# Reading a Nanobody Interface on an XRE-Family Regulator, One Replacement at a Time

Target, a DNA-binding transcriptional regulator with an XRE-family HTH domain, from Enterobacterales: MVPKRLKEARMEAGLSQAKLSQLLSVEEGVNTRSRFSSYEVGRTEPPFSLVKKIAELLDYPANYFYTEDDDFAKAVLQFHRERTDPESNPHYNSVVIEARKLSSKLDKVRKTVAQLNEYLKE

Starting binder, a nanobody of 113 residues: DVQLVESGGGLVQPGGSLRLSCAASESIISLYNMAWYRQGPGEQRELVAVILRGDSTHYADSVKGRFTISRDNAKNMVYLLMSNLRPEDTAVYYCNRFSGGPWGQGTQVTVSS

Modelled complex:
């Protein structure tokens, strides 16, 4: 795991190491805060099962935490965040995508009707 | 673009209950992990609860067992049911995406005898 990726994701979410540990319901014994500190400086390696839980909680792709190149890590994160766009992320739920397209079309139709109503007034 | 409007706050006695609501201007609630935050007088804003896209929930220790976060994707709403309220729960409560975004006005919750 790339230690700075964990720190970056945690800080963007506005979480202390203690708060992140608490949210994950980590039942580690004494000094759970010290474990996350150790991960973020690269002294110990978190299990992949824990990284998956962190990724789910923070809405990050798990591979972000294993990406060393800064620009590629940003690209991976951006792709994950744009997953609702079918051209960027074909794995997204098509029903939600179609609902958005219909909503956008309805907004355009409402604007067009409003313009026609203004035109028809004398 | 997307606006989140909090409501349902008020004055309540210790041990009482309130349900907070968060309405979004667009159908986006199902796409993000959503969260409730609170900010007490002179304090920093803190996370209270989060609901993930898969409907898994996580809570701050101070509210576990008393607060329940939920959402209604059809109504584009997020809720926070607060039970067994204590004076220390007094704060302005905010709804937002867990990844962050513009803050709304919030809704004031005051727990006082």
């Amino acid at each position: 795991m790339v230690p700075k990726r964990l720190k970056e994701a945690r800080m963007e979410a506005g979480l202390s190491q203690a708060k992140l540990s608490q949210l994950l319901s980590v039942e580690e014994g004494v000094n759970t805060r010290s474990r996350f500190s150790s991960y973020e400086v690269g002294r110990t390696e978190p299990p992949f099962s824990l990284v998956k839980k962190i990724a789910e909680l923070l809405d990050y792709p798990a591979n972000y935490f294993y990406t060393e190149d800064d620009d590629f890590a940003k690209a991976v994160l951006q792709f994950h965040r744009e997953r609702t766009d079918p051209e960027s992320n074909p794995h997204y739920n098509s029903v939600v995508i179609e609902a958005r397209k219909l909503s956008s079309k309805l907004d355009k139709v409402r604007k067009t009707v409003a313009q026609l109503n203004e035109y028809l007034k004398e | 673009d997307v606006q989140l409007v909090e409501s349902g706050g008020g004055l309540v006695q210790p041990g009482g209950s309130l349900r907070l609501s968060c309405a979004a201007s667009e159908s986006i609630i199902s796409l993000y992990n959503m969260a409730w935050y609170r900010q007490g007088p002179g304090e920093q804003r803190e996370l209270v609860a989060v609901i993930l896209r898969g409907d898994s929930t996580h809570y701050a220790d101070s509210v576990k067992g008393r607060f329940t976060i939920s959402r209604d994707n059809a109504k584009n709403m997020v809720y926070l049911l607060m039970s067994n309220l204590r004076p220390e729960d007094t704060a302005v409560y905010y709804c937002n995406r867990f990844s962050g975004g513009p803050w709304g006005q919030g809704t004031q919750v005051t727990v006082s005898s």

Residues are numbered sequentially along each chain as shown. The site on the target mixes two kinds of surface. Ala13, Leu15, Leu23, Leu24, Leu57, Leu58 and Pro86 are greasy, while Glu28, Glu56, Asp59, Asp85 and Glu87 bring negative charge; Lys19 and Lys53 are basic. No measured affinities support the outcomes below: they, like the structures, are computed predictions.

The starting binder is the first reference. Its modelled placement on the target is too uncertain for its contacts to be read, so questions about it rest on side-chain chemistry alone.

## Ser27→Glu / Ile28→Val / Leu31→Glu

Q: All three replacements fall in CDR1 of the binder. Two introduce negative charge, and one trims a greasy side chain. The old residues' contacts are unresolved. What happens to predicted affinity?

A: It stays about level, and the reference is kept. In the mutant, binder Glu31 forms a salt bridge with target Arg100, and its backbone hydrogen-bonds to target Arg83. Glu27 and Val28 make no lasting contact. Opposite charges explain the Arg100 pairing, but that pairing brings no clear predicted gain in this mutant.

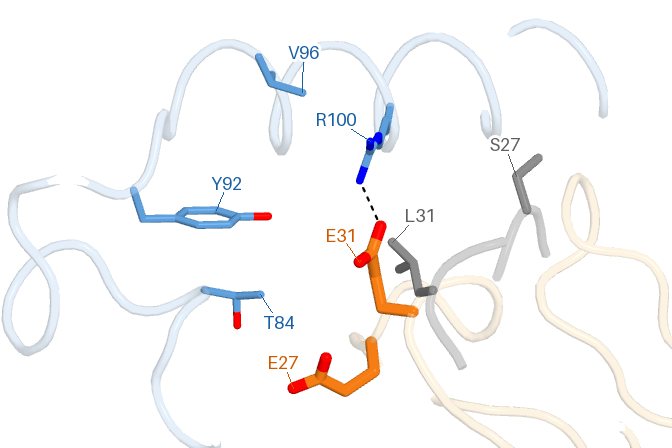
Leu31→Glu and Ser27→Glu in close-up, with the old side chains gray, the new ones orange, and target residues Thr84, Tyr92, Val96 and Arg100 blue. These views use one predicted model apiece and draw its polar contacts as dashes; only those that persist from model to model count as bonds in the text.

## Leu31→Tyr / Ser56→Thr

Q: Now CDR1 position 31 receives an aromatic ring with a hydroxyl, and CDR2 position 56 gains a methyl group while keeping its hydroxyl. Neither old residue has a readable contact. Does the pair matter?

A: Hardly: predicted affinity is essentially unchanged, and the reference stays. The mutant's pose is also uncertain, so the contacts cannot say whether the two replacements are both neutral or offset each other.

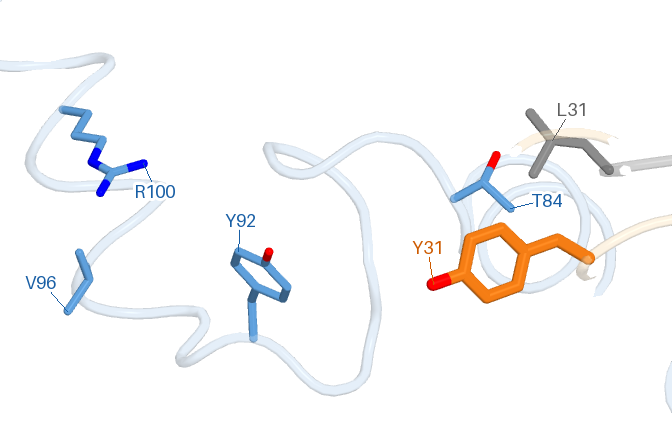
Leu31→Tyr in close-up, with target residues Thr84, Tyr92, Val96 and Arg100.

## Tyr59→Val

Q: Binder Tyr59 sits at the end of CDR2, with no contact that can be read in the reference. Valine is smaller, and lacks both the ring and the hydroxyl. Can the position do without them?

A: Predicted affinity falls, so Tyr59 remains. No reliable contact shows why; losing the aromatic bulk is one plausible reason.

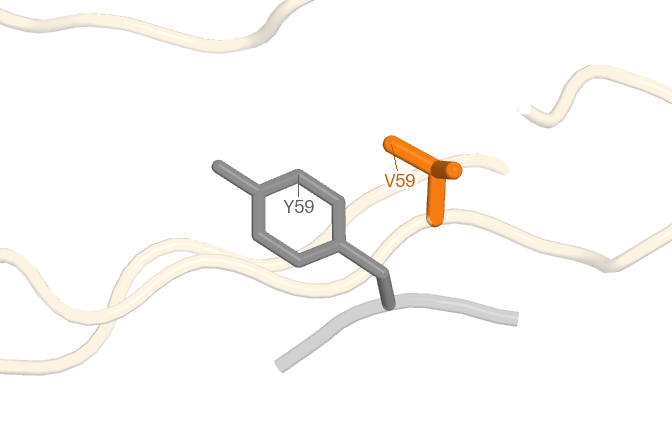
Tyr59→Val in close-up, with no target residue close enough to be drawn.

## Leu52→Lys

Q: In CDR2, a greasy leucine gives way to a long, positively charged lysine. The old contacts are unknown, but the target's site is rich in acids. Is charge enough to help?

A: No, predicted affinity falls and Leu52 is retained. The new pose is unclear as well, so the contacts do not explain the loss. The lesson is a modest one: a positive charge is not automatically welcome beside an acidic surface.

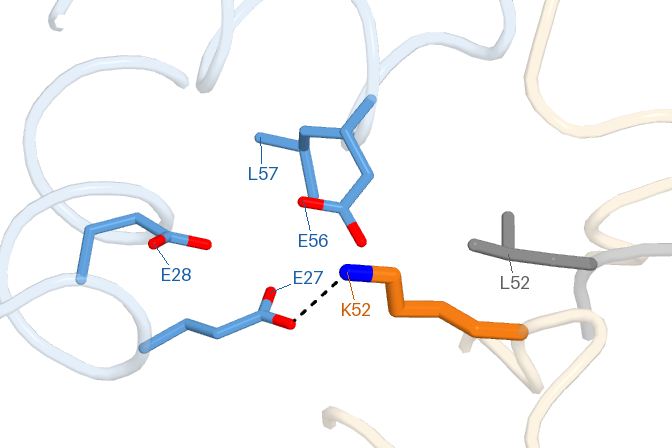
Leu52→Lys in close-up, with target residues Glu27, Glu28, Glu56 and Leu57.

## Arg53→Tyr

Q: One step along CDR2, the binder's positively charged arginine becomes a neutral aromatic tyrosine. Arginine's partners cannot be read from the reference. Which matters more here, the charge or a ring?

A: Predicted affinity falls, and the reference keeps Arg53. The mutant's contacts are unresolved too, but the likely cost is the lost positive charge, given acidic residues such as target Asp59 in the site.

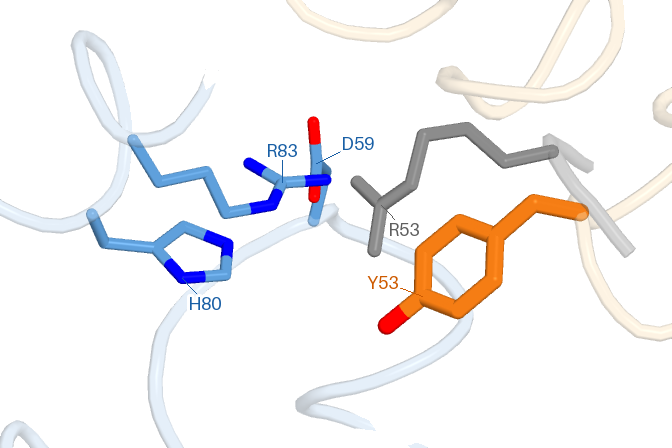
Arg53→Tyr in close-up, with target residues Asp59, His80 and Arg83.

## Ser27→Ala / Phe98→Tyr

Q: This mutant removes a hydroxyl in CDR1 and adds one to the aromatic ring in CDR3. The old contacts of both residues remain unresolved. Do these small changes register?

A: They do, as predicted affinity falls and neither is carried forward. The mutant's pose offers no reliable explanation, and because the two arrive together, the loss cannot be assigned to either. An added polar group on a ring that prefers greasy surroundings is a possible cause.

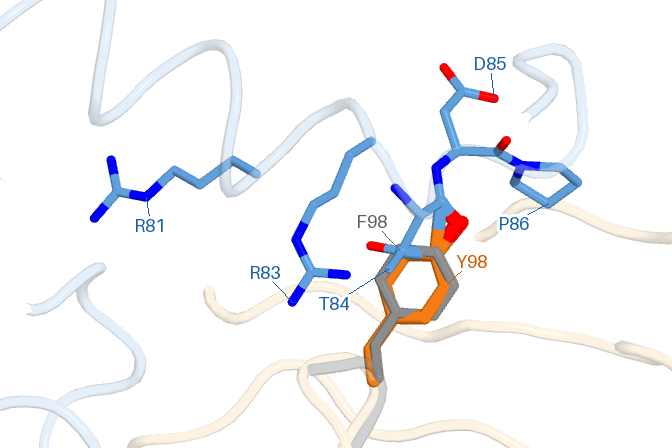
Phe98→Tyr in close-up, with the old binder laid onto the new pose and target residues Arg81, Arg83, Thr84, Asp85 and Pro86.

## Asn33→Ser / Asp55→Gly / Gly100→Asp

Q: Three loops change at once. CDR1 exchanges an amide for a shorter hydroxyl side chain, CDR2 loses a negative charge, and CDR3 gains one. None of the old contacts can be read. Where does the balance land?

A: Predicted affinity falls, and the reference is unchanged. With no dependable pose, the contacts cannot name the culprit. A new acid facing an acidic site could be unfavorable, but so could the shortened side chain at position 33.

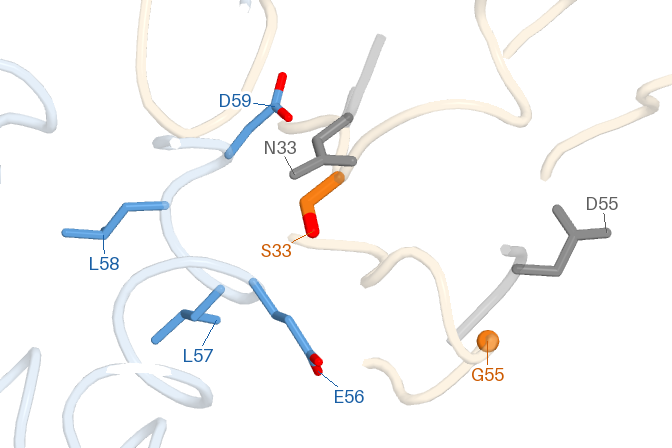
Asn33→Ser and Asp55→Gly in close-up, with target residues Glu56, Leu57, Leu58 and Asp59.

## Asp55→Gly

Q: Here one of those three replacements is tried alone. Binder Asp55, still without a readable contact, loses its whole side chain and its charge. Does it account for the previous result?

A: Apparently not: predicted affinity holds about steady, and the reference keeps Asp55. The earlier loss therefore more likely involves Asn33→Ser, Gly100→Asp or the combination. The contacts remain unresolved, but this side chain seems dispensable.

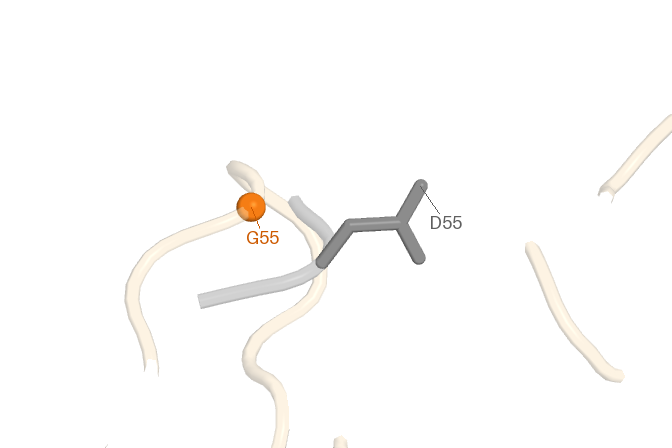
Asp55→Gly in close-up, with no target residue close enough to be drawn.

## Tyr59→Ile

Q: Position 59 returns, this time with isoleucine, which is larger than valine but still has no ring. Tyr59's own contacts are still unclear. Does the extra greasy bulk rescue the position?

A: It does not; predicted affinity falls again, and Tyr59 stays. Neither branched, greasy side chain substitutes for tyrosine, which fits a need for its ring, its hydroxyl or both, though no modelled contact settles the matter.

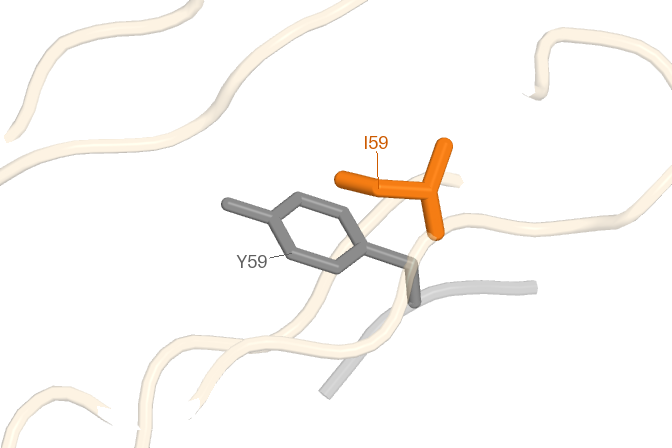
Tyr59→Ile in close-up, with no target residue close enough to be drawn.

## Leu31→Tyr / Leu52→Thr / Ser56→Thr

Q: The earlier pair at positions 31 and 56 is joined by a third replacement, which turns CDR2's greasy Leu52 into a small, polar threonine. The old contacts are unresolved. Does the trio behave differently from the pair?

A: Yes, predicted affinity rises, and this mutant becomes the reference. Its pose can now be read. Binder Thr52 and Thr56 both hydrogen-bond to target Glu56, and Thr52 also lies against it. Tyr31 rests on target Thr84, while its backbone hydrogen-bonds to Arg83. Since the pair alone was neutral, Leu52→Thr probably matters in this setting, perhaps because its hydroxyl suits an acidic neighbour better than a greasy chain does.

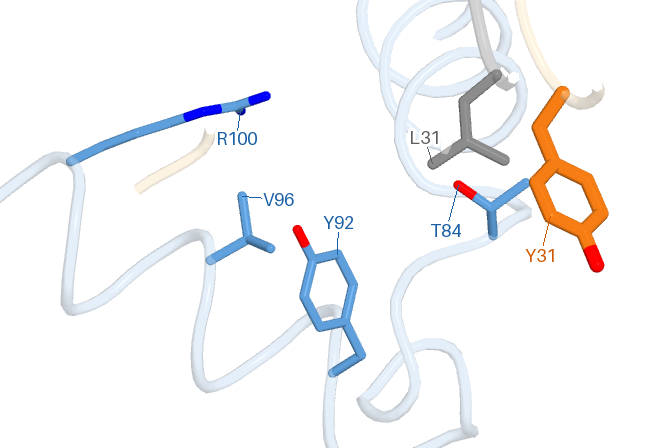
Leu31→Tyr in close-up, with target residues Thr84, Tyr92, Val96 and Arg100.

## Tyr31→Leu / Thr52→Leu

Q: Two of the new residues go back to leucine, while Thr56 stays. At stake are Tyr31's contacts with target Thr84 and Arg83, and Thr52's hydrogen bond to Glu56. Can Thr56 hold the gain by itself?

A: It cannot: predicted affinity falls, and the reference keeps Tyr31 and Thr52. The pose becomes uncertain again. Leucine's side chain cannot hydrogen-bond to Glu56, a likely part of the cost, although the two reversals are not separated.

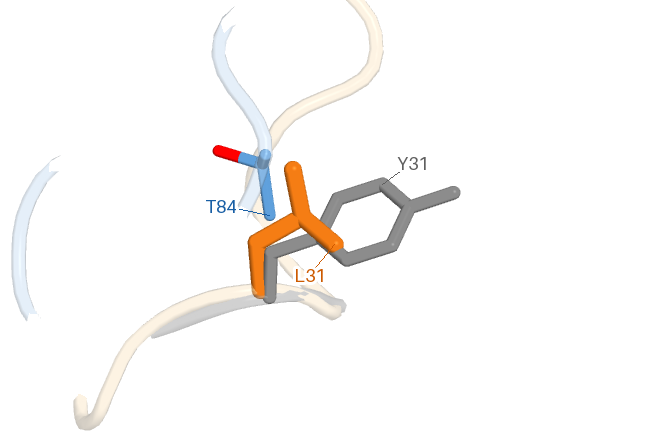
Tyr31→Leu in close-up, with the mutant laid onto the earlier design's pose and target residue Thr84.

## His58→Phe

Q: Binder His58, in CDR2, lies against target Leu23 and Leu57, and its side chain hydrogen-bonds to the backbone of Leu23. Phenylalanine gives up that hydrogen bond for a fully greasy ring. Is this a good trade?

A: By a wide margin: predicted affinity rises sharply, and Phe58 enters the reference. The ring now contacts Leu23, Leu24 and Leu57. Elsewhere, binder Tyr32 comes to rest on target Pro86, and the Lys64 side chain hydrogen-bonds to the backbone of Gln22. The likely reason is that a greasy aromatic suits this leucine cluster better than a polar one.

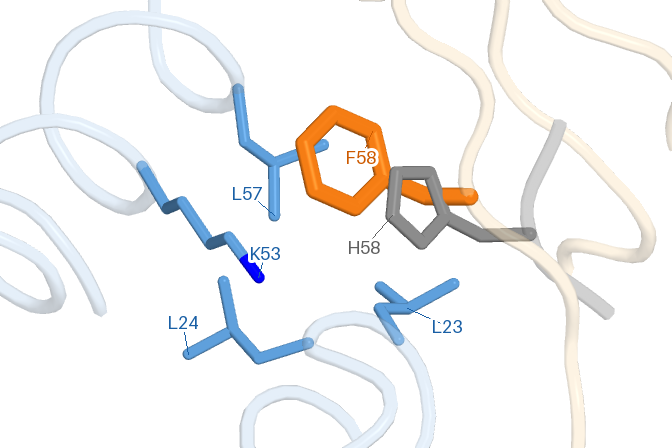
His58→Phe in close-up, with target residues Leu23, Leu24, Lys53 and Leu57.

## Arg53→Phe / Phe58→Trp / Phe98→Leu

Q: Three contact residues change together. In the reference, binder Arg53 forms a salt bridge with target Asp59 and also touches and hydrogen-bonds to Thr84. Phe58 covers the leucine cluster, and CDR3's Phe98 lies on Ala13, Leu57 and Leu58. Can other greasy side chains take over?

A: Predicted affinity falls steeply, and none of the three is adopted. The mutant has no trustworthy pose. Phenylalanine cannot replace arginine's charge opposite Asp59, which probably contributes, but the shares of the larger ring at 58 and the lost ring at 98 remain unknown.

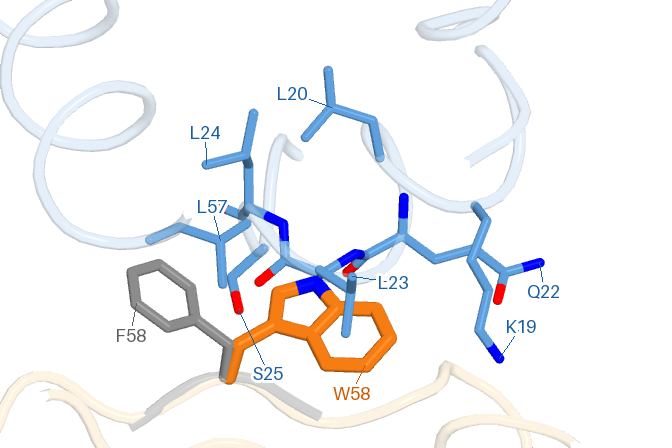
Phe58→Trp in close-up, with the mutant laid onto the earlier design's pose and target residues Lys19, Leu20, Gln22, Leu23, Leu24, Ser25 and Leu57.

## Arg53→Lys / Ser99→Lys

Q: This time position 53 keeps its positive charge in a different shape, while CDR3's Ser99, which has no lasting contact, gains one. Arg53 still has its Asp59 salt bridge and its Thr84 contacts to lose. What is the net effect?

A: Predicted affinity rises, and both lysines join the reference. Lys53 preserves the salt bridge with target Asp59 but gives up the Thr84 contacts. Lys99 forms new salt bridges with Asp85 and Glu87. Added positive charge beside two acids is the likely source of the gain, though the replacements are never tested apart.

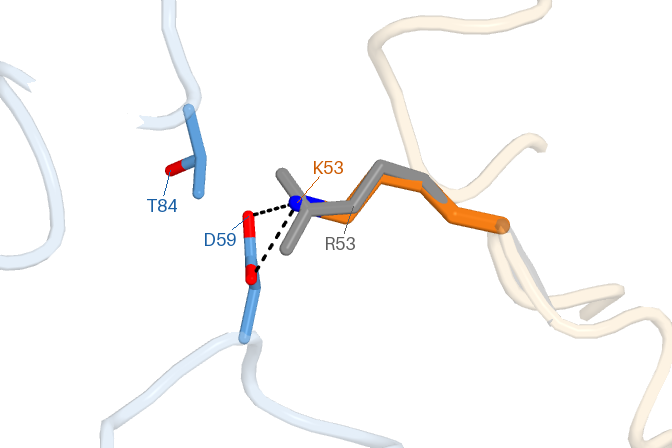
Arg53→Lys in close-up, with the old binder laid onto the new pose and target residues Asp59 and Thr84.

## Asn33→Val / Val50→Ile / Gly54→Lys

Q: Binder Asn33 uses its side chain to hydrogen-bond to the backbone of target Glu56 and Leu57. Val50 lies on Leu57, and Gly54 makes only marginal contact with Glu56. The mutant adds greasy bulk at the first two positions and a charge at the third. Does more contact mean tighter predicted binding?

A: Not here, for predicted affinity falls steeply and the reference stands. Ile50 does reach Leu23 as well as Leu57, Lys54 lies along Glu56, and new hydrogen bonds link Lys53 to Thr84, and Asp61 and the Tyr59 backbone to Gln22. But Val33 merely rests on Asp59, while Glu46's salt bridge and Leu47's backbone hydrogen bond to Lys19 vanish, as does Phe98's contact with Leu58. Valine's inability to replace asparagine's hydrogen bonds is a likely factor, not an isolated one.

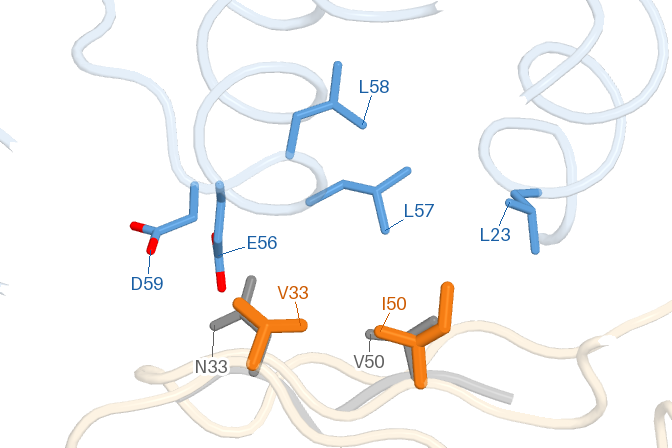
Asn33→Val and Val50→Ile in close-up, with target residues Leu23, Glu56, Leu57, Leu58 and Asp59.

## Glu26→Asp

Q: Binder Glu26, in CDR1, has no lasting contact with the target. Aspartate keeps the negative charge on a shorter side chain. Does anything change?

A: Predicted affinity is about the same, and Glu26 stays in the reference. Asp26 does form a salt bridge with target Arg100, yet the pairing brings no clear benefit, and the contacts do not show why.

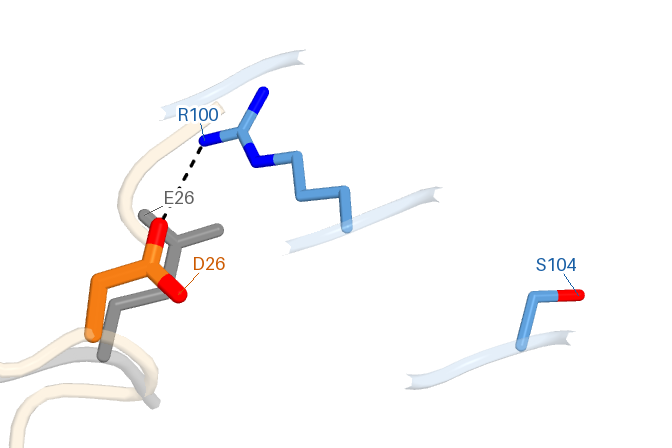
Glu26→Asp in close-up, with target residues Arg100 and Ser104.

## What this target wants from a binder

The best design overall carries Tyr31, Thr52, Lys53, Thr56, Phe58 and Lys99, and its predicted affinity is far above the starting binder's: DVQLVESGGGLVQPGGSLRLSCAASESIISYYNMAWYRQGPGEQRELVAVITKGDTTFYADSVKGRFTISRDNAKNMVYLLMSNLRPEDTAVYYCNRFKGGPWGQGTQVTVSS

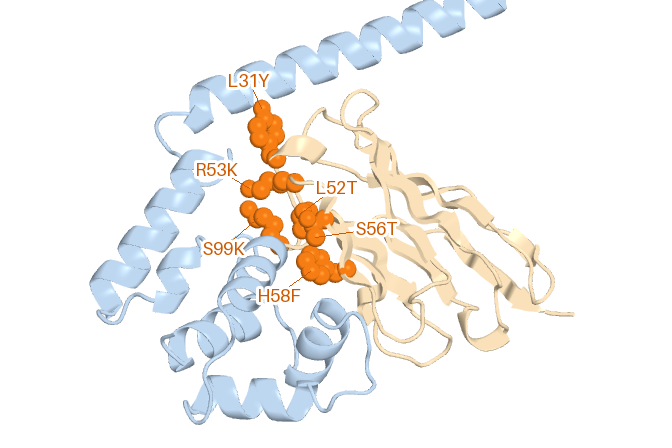
The whole final complex, with the target pale blue, the binder pale orange, and the side chains that differ from the start shown as orange spheres.

The predictions favor a greasy center with polar and charged contacts around it. Position 58 wants a greasy aromatic against Leu23, Leu24 and Leu57; phenylalanine clearly beats histidine, while tryptophan is never judged alone. Phe98 covers Ala13, Leu57 and Leu58, and both mutants that alter it lose, though always with other changes present.

Around that center, position 53 wants positive charge for Asp59: arginine and lysine both serve, while tyrosine, tried alone in the starting binder, does badly. Lys99 suits Asp85 and Glu87, and Arg97 also pairs with Glu87. Small hydroxyl side chains at 52 and 56 suit Glu56, with the evidence stronger for 52, where lysine fails in the starting binder. Asn33 is worth keeping for its hydrogen bonds to the target backbone, and Glu46 for its salt bridge with Lys19. Tyr59 is best left alone, even though its role is unexplained.

What to avoid, outside the leucine cluster, is trading a matched polar contact for greasy bulk. Nor does every new salt bridge count as a gain: those reaching Arg100 bring no clear predicted benefit. Extra negative charge near the target's acids also deserves caution, since binder Asp61 already sits close to Glu28.